# Shaping a minibinder for a Roseivirga acylneuraminate cytidylyltransferase

The target is acylneuraminate cytidylyltransferase from Roseivirga, possibly a single domain of it: MPGKNLMKFSGNPLLYYSIMFAIKSKTFSHIIVSSDDDEILKYAESFGVAALKRPDSIAGDFSPTISAAQHALASLDSIDVSAFVTLQPTNPARVFDHLNQSLEKFYSSEESAVITVSEMNKKLGVLKEGKWQPQFYKPGQRSQDIEKLYYENGNLYISRPEFIRSGNIFDTNSETLVIDAIPYAIDIDTMEDFIIGESVFATYRSRIDY

The starting binder is a 77-residue miniprotein: MVVVIFVKPLFDPSEEVREILERIRRVVERGEVMSEEEMVEYIRFLRELFRETGDFYLLHLRQRLRRALREKRRRGR

A model of the two together, with the target as the first chain:
Amino acid sequence: MPGKNLMKFSGNPLLYYSIMFAIKSKTFSHIIVSSDDDEILKYAESFGVAALKRPDSIAGDFSPTISAAQHALASLDSIDVSAFVTLQPTNPARVFDHLNQSLEKFYSSEESAVITVSEMNKKLGVLKEGKWQPQFYKPGQRSQDIEKLYYENGNLYISRPEFIRSGNIFDTNSETLVIDAIPYAIDIDTMEDFIIGESVFATYRSRIDY
Amino acid sequence: MVVVIFVKPLFDPSEEVREILERIRRVVERGEVMSEEEMVEYIRFLRELFRETGDFYLLHLRQRLRRALREKRRRGR
Repeated sequence: MPGKNLMKFSGNPLLYYSIMFAIKSKTFSHIIVSSDDDEILKYAESFGVAALKRPDSIAGDFSPTISAAQHALASLDSIDVSAFVTLQPTNPARVFDHLNQSLEKFYSSEESAVITVSEMNKKLGVLKEGKWQPQFYKPGQRSQDIEKLYYENGNLYISRPEFIRSGNIFDTNSETLVIDAIPYAIDIDTMEDFIIGESVFATYRSRIDY
Repeated sequence: MVVVIFVKPLFDPSEEVREILERIRRVVERGEVMSEEEMVEYIRFLRELFRETGDFYLLHLRQRLRRALREKRRRGR
């Protein structure tokens, strides 16, 4: 959905929640909004945060997200970066306590990153010639014996700068913080996500920091 | 996309604490000499100061100092 970061979500542009979370956390010495969209940059500037214009990507070795992170990190070349925190505008429901817990975990570990995840309670499978192929469980298995699954919810990514430079936001050795899917796994991609997400956000507003 | 970094303390330390933090910075950033015993003491001090202040820059310094201590112990063997 083009332009979704400036579409209103619960009365504010979607991007508002990530910017205000970063500012109000009082945790970050530098806040950068990276975009190729001049309207987004102008909006970021209205908060007094750094607005970084991303050049058009030419085919490179890394995804657009990683390339944007590397570009932002390079803009801080003279600064001793301790932690690179990625806040995606599509995840408006954050709390300071999750950031604090993630940072504590990050600084107690030498691993590449800390990411937030939520429990996946659905039984997953693939279709093979129209036939159901369970993944991570067997038909008839008792629920208590099924391996617990999780999904990355996009809420917080905390990465070491050296891993960003090498092309990674996180890897298979990254630490995790498990957080509740409702409301913290709100992830806005479609108009349906806006409608559902706004309802969930309004219901749990007192548990969200913005 | 929002990016944030810890560079220096956000709390306002006393003059005595400021001098300690600057000495730790010189060790971890510039390789100034510090004894293993002092490193252990300051690693504990930084944890306690973090518990009082909530400033994650202190945990950053602590992690850097722990790395320096491991390196010092490795070279001493």

The site centres on two largely hydrophobic target strands, Ser29 to Val33 and Ser82 to Leu87. Beside them lie a helix bearing Leu103, Glu104 and Tyr107, and loops carrying the acidic Asp80 and Glu110. The binder lays its N-terminal strand against the target's strands, while its second and third helices meet the target's helix.

All structures here are predicted, and each outcome comes from comparing computed interfaces rather than from an experiment. Every trial changes the best design so far, called the parent.

## The binder's strand and its neighbouring helices

Is the variant with I5L and F6S a stronger or weaker binder than the parent? Stronger, by prediction. Binder Ile5 pairs its backbone with target Ser29, whereas Leu5 pairs with target Ala83 and rests against Phe28. Binder Ser6 gives up the phenylalanine's contacts with target Thr27, Ala83 and Leu103, and inherits Ser29 and Val81 from position 5. This suggests that the strand shifts register, with residues moving into a neighbour's place. Both changes are kept.

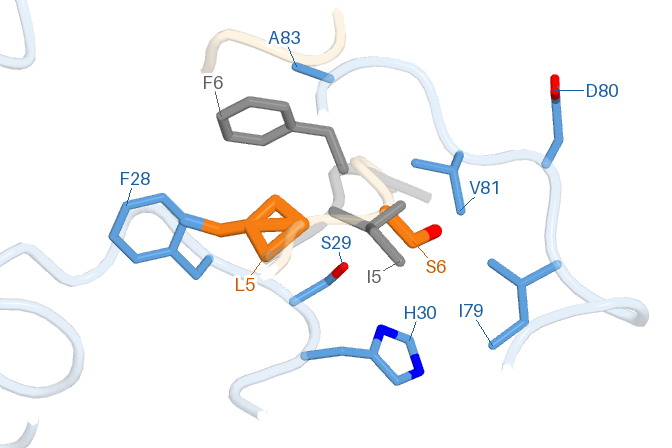
I5L and F6S near target Phe28, Ser29, Val81 and Ala83, with old side chains in gray, new ones in orange and target residues in blue. Each close-up shows one of several predicted models, with close polar atoms joined by dashes; the text goes by what most predictions agree on, which may be fewer bonds.

Which way does predicted affinity move with K8R and F50R? Downward. In the binder's loop, Lys8 lies against target Ser29, but Arg8 only grazes Ser29 and His30. In its second helix, Arg50 trades the phenylalanine's packing against target Glu104 for a salt bridge. The strand's contacts also rearrange, with binder Leu5 leaving target Phe28, which may outweigh the new charge pair. The parent stays.

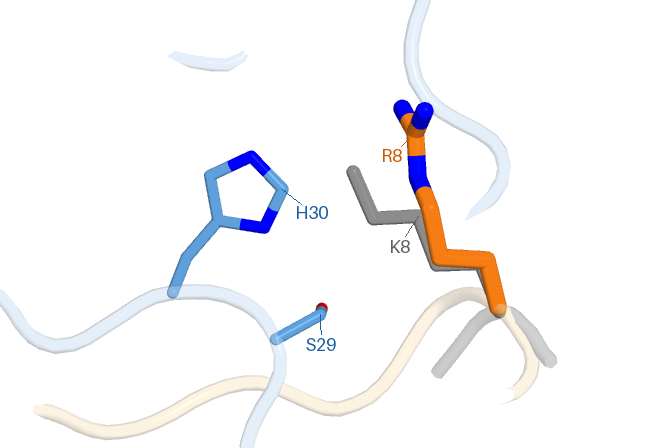
K8R beside target Ser29 and His30.

What is the likely effect of V2F, F56S, L59S and Q63N? A large predicted loss of binding. In the parent, binder Val2 touches target Phe84, while Phe56, Leu59 and Gln63 on the binder's third helix gather around target Tyr107. The variant cannot be placed reliably and is dropped. Two serines plausibly strip away hydrophobic cover, though the bulkier Phe2 or shorter Asn63 could also matter.

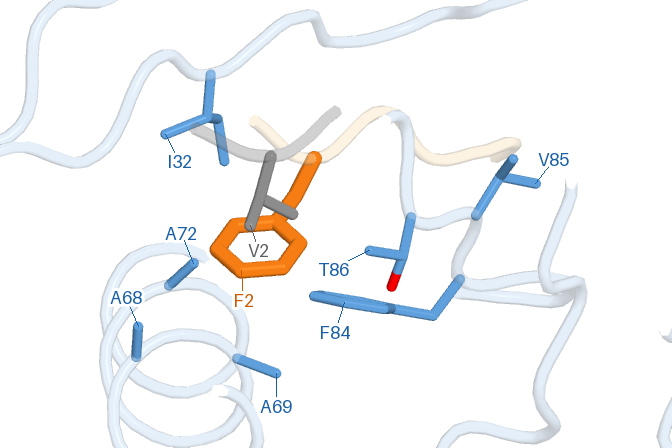
V2F among target residues including Ile32, Ala72 and Phe84.

Could V4Y, V7A, L10D and F50L strengthen binding? No, they are expected to weaken it greatly. The parent's Val4 sits against target Leu76 and Phe84, its Leu10 against Thr27 and Ser29, and its Phe50 against Glu104; its Val7 hardly reaches the target. Tyrosine may crowd the strand and aspartate may spoil the loop's packing, but no dependable complex emerges to show this. None of the changes is kept.

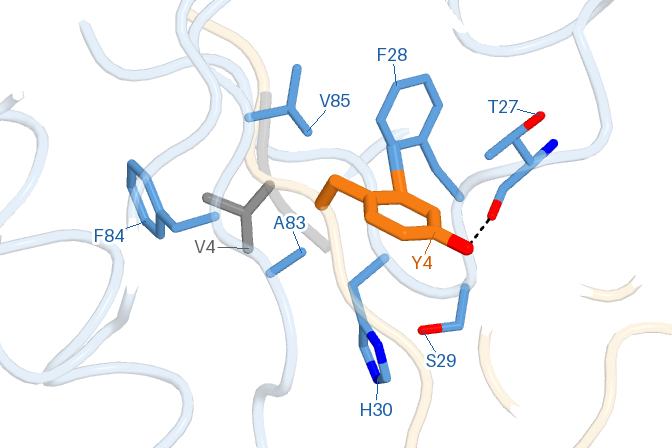
V4Y with target Thr27 to His30 and Ala83 to Val85.

Up, down or flat: where do L5F and Q63S take predicted binding? Far down. Binder Phe5 still touches target Phe28 and adds Phe84 and Val85, but lacks the leucine's backbone hydrogen bond to Ala83. Binder Ser63 keeps a bond to the backbone of target Tyr107, while losing the glutamine's packing there and its bonds to Ser109 and Arg160. Either loss could be responsible, and the parent stands.

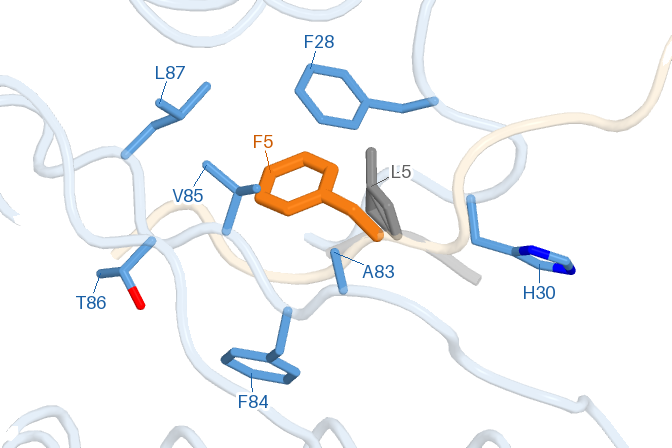
L5F near target Phe28, Ala83, Phe84 and Val85.

## Between the target's strands

Does the V3A variant bind more strongly or more weakly than the parent? More strongly, as modelled. Binder Val3 contacts target Phe28, Ile31 and Leu87. Ala3 lets go of Leu87, keeps the other two and gains a backbone hydrogen bond with target Val85. Nearby, binder Leu5 adds a backbone bond with target Ser82. The smaller side chain probably lets the strand settle close enough to pair more fully, and V3A is carried forward.

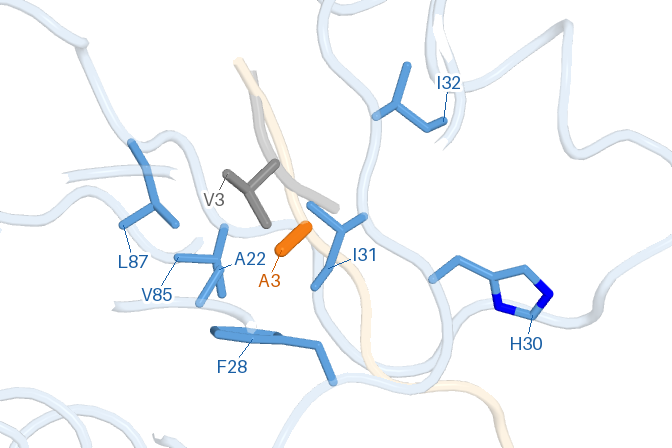
V3A with target Phe28, Ile31, Val85 and Leu87.

Where does computed affinity go with A3E, V4R, F50L and Q63M? Sharply downward. The parent's Ala3 faces target Phe28 and Ile31, and its Val4 nestles among His30, Leu76, Val81 and Phe84. Burying charges in these mostly nonpolar surroundings is probably costly. Binder Met63 also cannot make the glutamine's side-chain hydrogen bonds, and Leu50 removes the ring beside target Glu104. The variant has no trustworthy bound structure and is set aside.

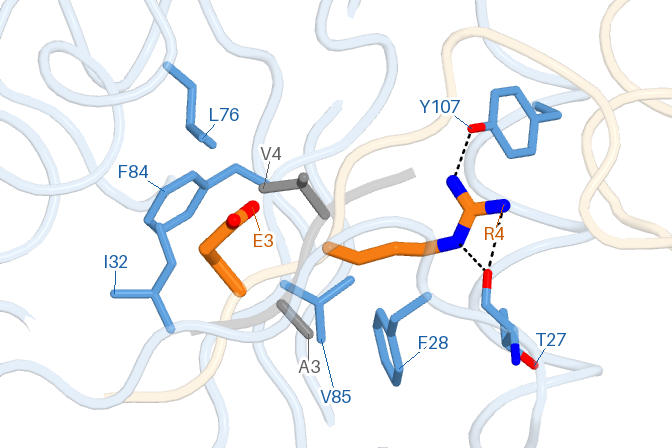
V4R and A3E near target Phe28, Leu76, Phe84 and Val85.

What are A3F and V4N likely to do? They bring a large loss in modelled binding. Binder Phe3 leaves the alanine's spot at target Phe28 and Ile31 for a surface that includes Ala68, Ala69 and Ala72. Binder Asn4 abandons the valine's pairing with target Ser29 and His30 and bonds to Val85, while binder Met1 loses its hold on target Ser18, Ile19 and Leu87. The strand appears to slip into a poorer register, so the parent remains.

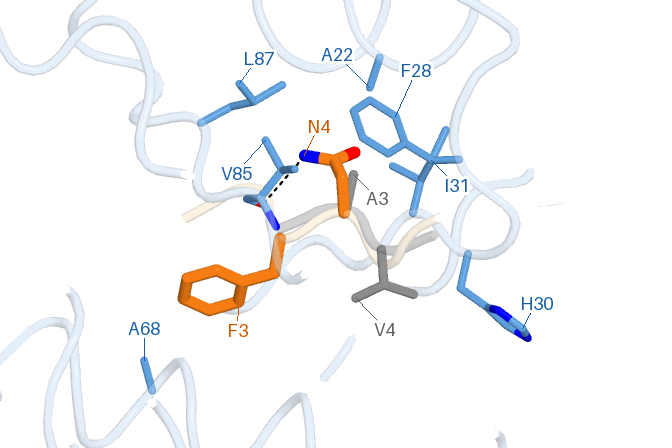
A3F and V4N with target Phe28, Ile31, Ala68, Val85 and Leu87.

## From the binder's loop to the acidic rim

Could F11R boost binding? No, it is predicted to reduce it substantially. Neither phenylalanine nor arginine holds a lasting target contact from this position in the binder's loop. Contacts shift elsewhere, with binder Ala3 losing target Ile31 and binder Leu5 gaining Tyr107, but they do not clearly explain so large a drop. The change is not adopted here.

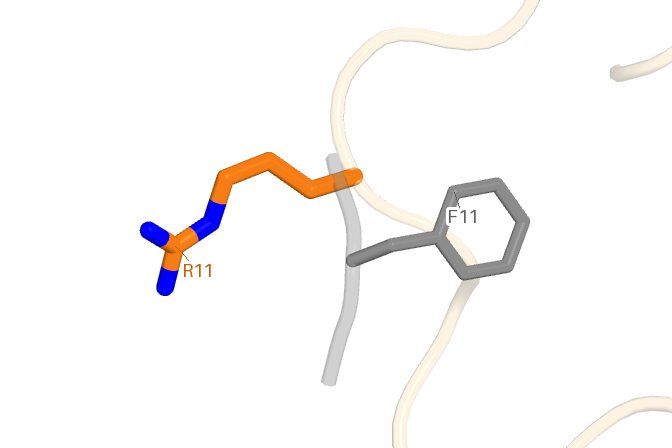
F11R, with no target residue close enough to be drawn.

Is predicted binding up, down or flat with F50K? Down, by a lot. Binder Lys50 replaces the ring's packing against target Glu104 with a salt bridge. Meanwhile, binder Ala3 and Val4 lose their packing against target Ile31 and His30, and binder Val7 loses a backbone bond to Asp80. In this parent, the new charge pair seems unable to offset a looser strand, and Phe50 stays.

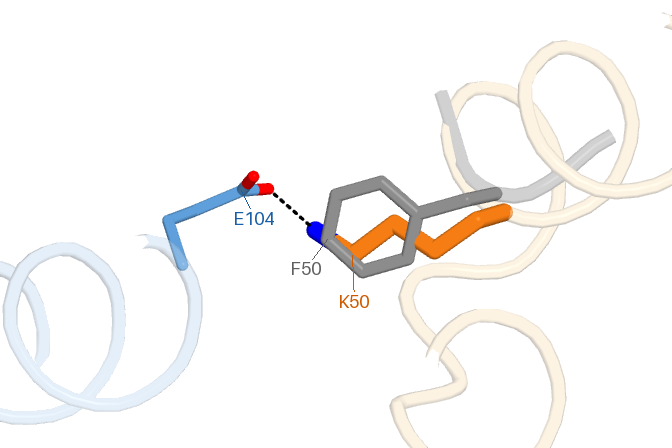
F50K beside target Glu104.

Do A3V, V4A, L5E and Q63N make a stronger or weaker binder? Much weaker, by prediction. The parent's Leu5 lies among target Thr27, Phe28, Ala83 and Leu103, probably a poor home for glutamate. The other changes undo the helpful alanine at binder position 3, shrink the well-packed Val4 and shorten the amide that reaches the backbone of target Tyr107 and Ser109. No convincing placement results, and all four are discarded.

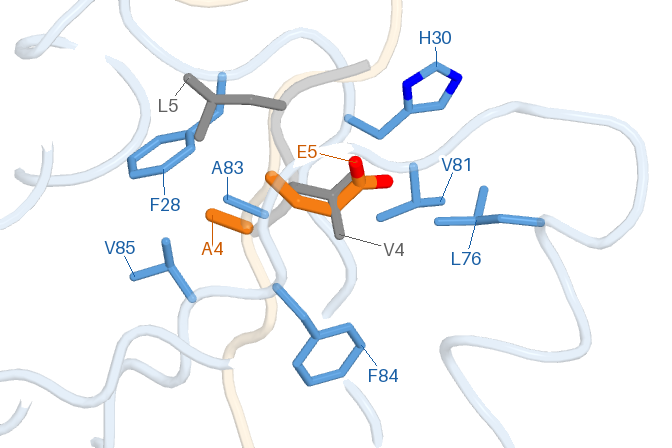
L5E and V4A near target Phe28, His30, Leu76, Val81 and Ala83.

In which direction does Q63E move modelled affinity? Steeply downward. Binder Glu63 still leans on target Tyr107 and forms a salt bridge with Arg160, but the hydrogen bonds to the backbone of Tyr107 and Ser109 vanish, along with some strand contacts. Glutamate matches glutamine in size yet has no amide to donate a hydrogen bond, which is a likely reason for the loss. Gln63 is retained.

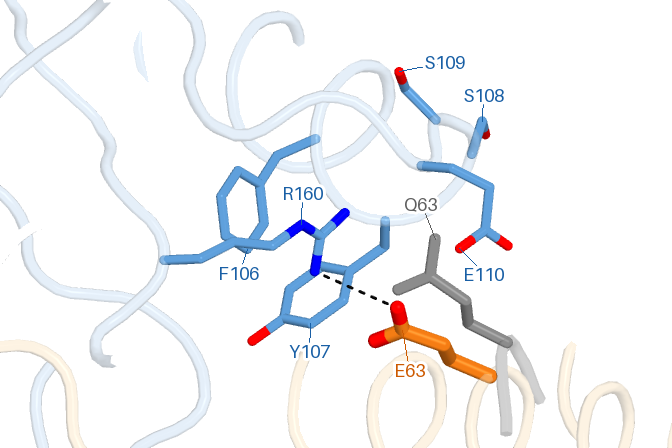
Q63E with target Phe106 to Glu110 and Arg160.

What is the likely effect of V7K, F11R, F50K and H60Y together? A predicted gain in binding. Binder Lys7 keeps the valine's backbone bond to target Asp80, adds a salt bridge to it and also touches Val81. Binder Arg11 now hydrogen-bonds to the backbone of target Lys26, and Lys50 pairs with target Glu104. Binder Tyr60 covers target Ser82 and Tyr107 as the histidine does, without its hydrogen bond to Ser82.

All four are carried forward, even though F11R and F50K each fare badly alone. Lys7 or Tyr60 may steady the interface so that those two become tolerable, but no variant isolates the cause.

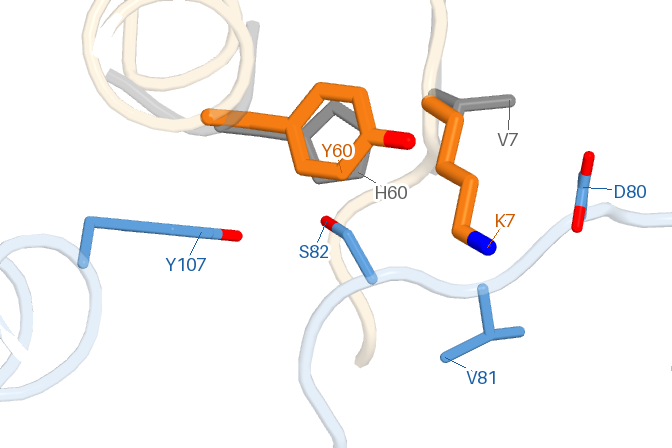
V7K and H60Y with target Asp80, Val81, Ser82 and Tyr107.

## Around target Leu103 and Tyr107

Could K7Y and F56I tighten binding? No, it is expected to fall a long way. Binder Tyr7 cannot form the lysine's salt bridge with target Asp80. The parent's Phe56 spans target Thr27, Asn100, Leu103 and Tyr107, a patch that a smaller, branched isoleucine may cover poorly. With no reliable model of the complex, both explanations remain guesses, and the parent is unchanged.

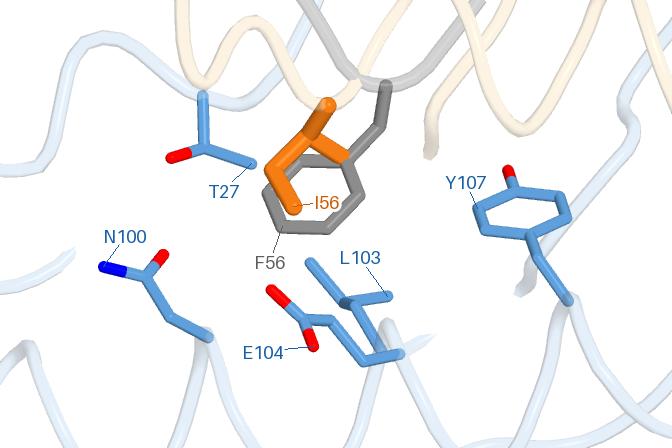
F56I with target Thr27, Asn100, Leu103, Glu104 and Tyr107.

Up, down or flat: how do L5R and L59V affect computed binding? Well down. Binder Arg5 would bring a long, charged side chain to the leucine's place between target Phe28 and Leu103. Binder Val59 may fall short of target Glu104 and Tyr107, which Leu59 touches, and valine is also less at home in a helix. The variant's position on the target is too uncertain to read, and neither change is kept.

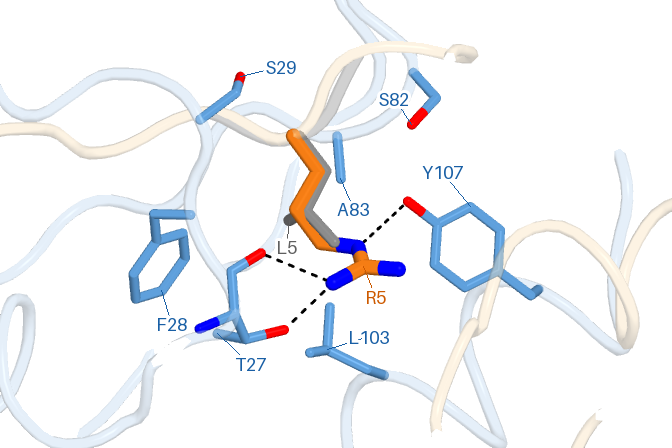
L5R near target Thr27, Phe28, Ala83 and Leu103.

## The whole interface

The best design carries V3A, I5L, F6S, V7K, F11R, F50K and H60Y. Its interface is modelled with confidence, and it is predicted to bind far better than the starting design.

Its sequence is: MVAVLSKKPLRDPSEEVREILERIRRVVERGEVMSEEEMVEYIRFLRELKRETGDFYLLYLRQRLRRALREKRRRGR

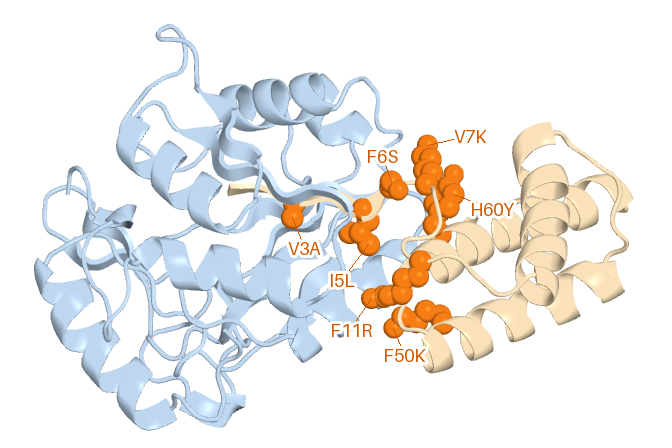
The final complex, with the target in pale blue, the binder in pale orange and the side chains that differ from the start as orange spheres.

The predictions favor a binder whose first five residues pair their backbone with the target's two strands and present well-fitted nonpolar side chains. Met1 and Val2 begin that run, alanine does better than valine at position 3, and Val4 and Leu5 fill hydrophobic spots near target Phe84 and Phe28. Every variant with an aromatic or charged residue at positions 2 to 5 fares far worse, though always in company with other changes.

On the binder's third helix, the models favor hydrophobic bulk around target Tyr107, supplied by Phe56, Leu59 and Tyr60. Position 63 appears to need glutamine's long, neutral amide to reach the target backbone, so shorter, acidic or nonpolar replacements are best avoided.

At the rim, the favored design sets binder Lys7, Lys50 and Arg70 against target Asp80, Glu104 and Glu110, respectively. An added salt bridge is not enough, however, since several losing variants gain one. The predictions favor such charges where the strand's packing and backbone hydrogen bonds are largely preserved.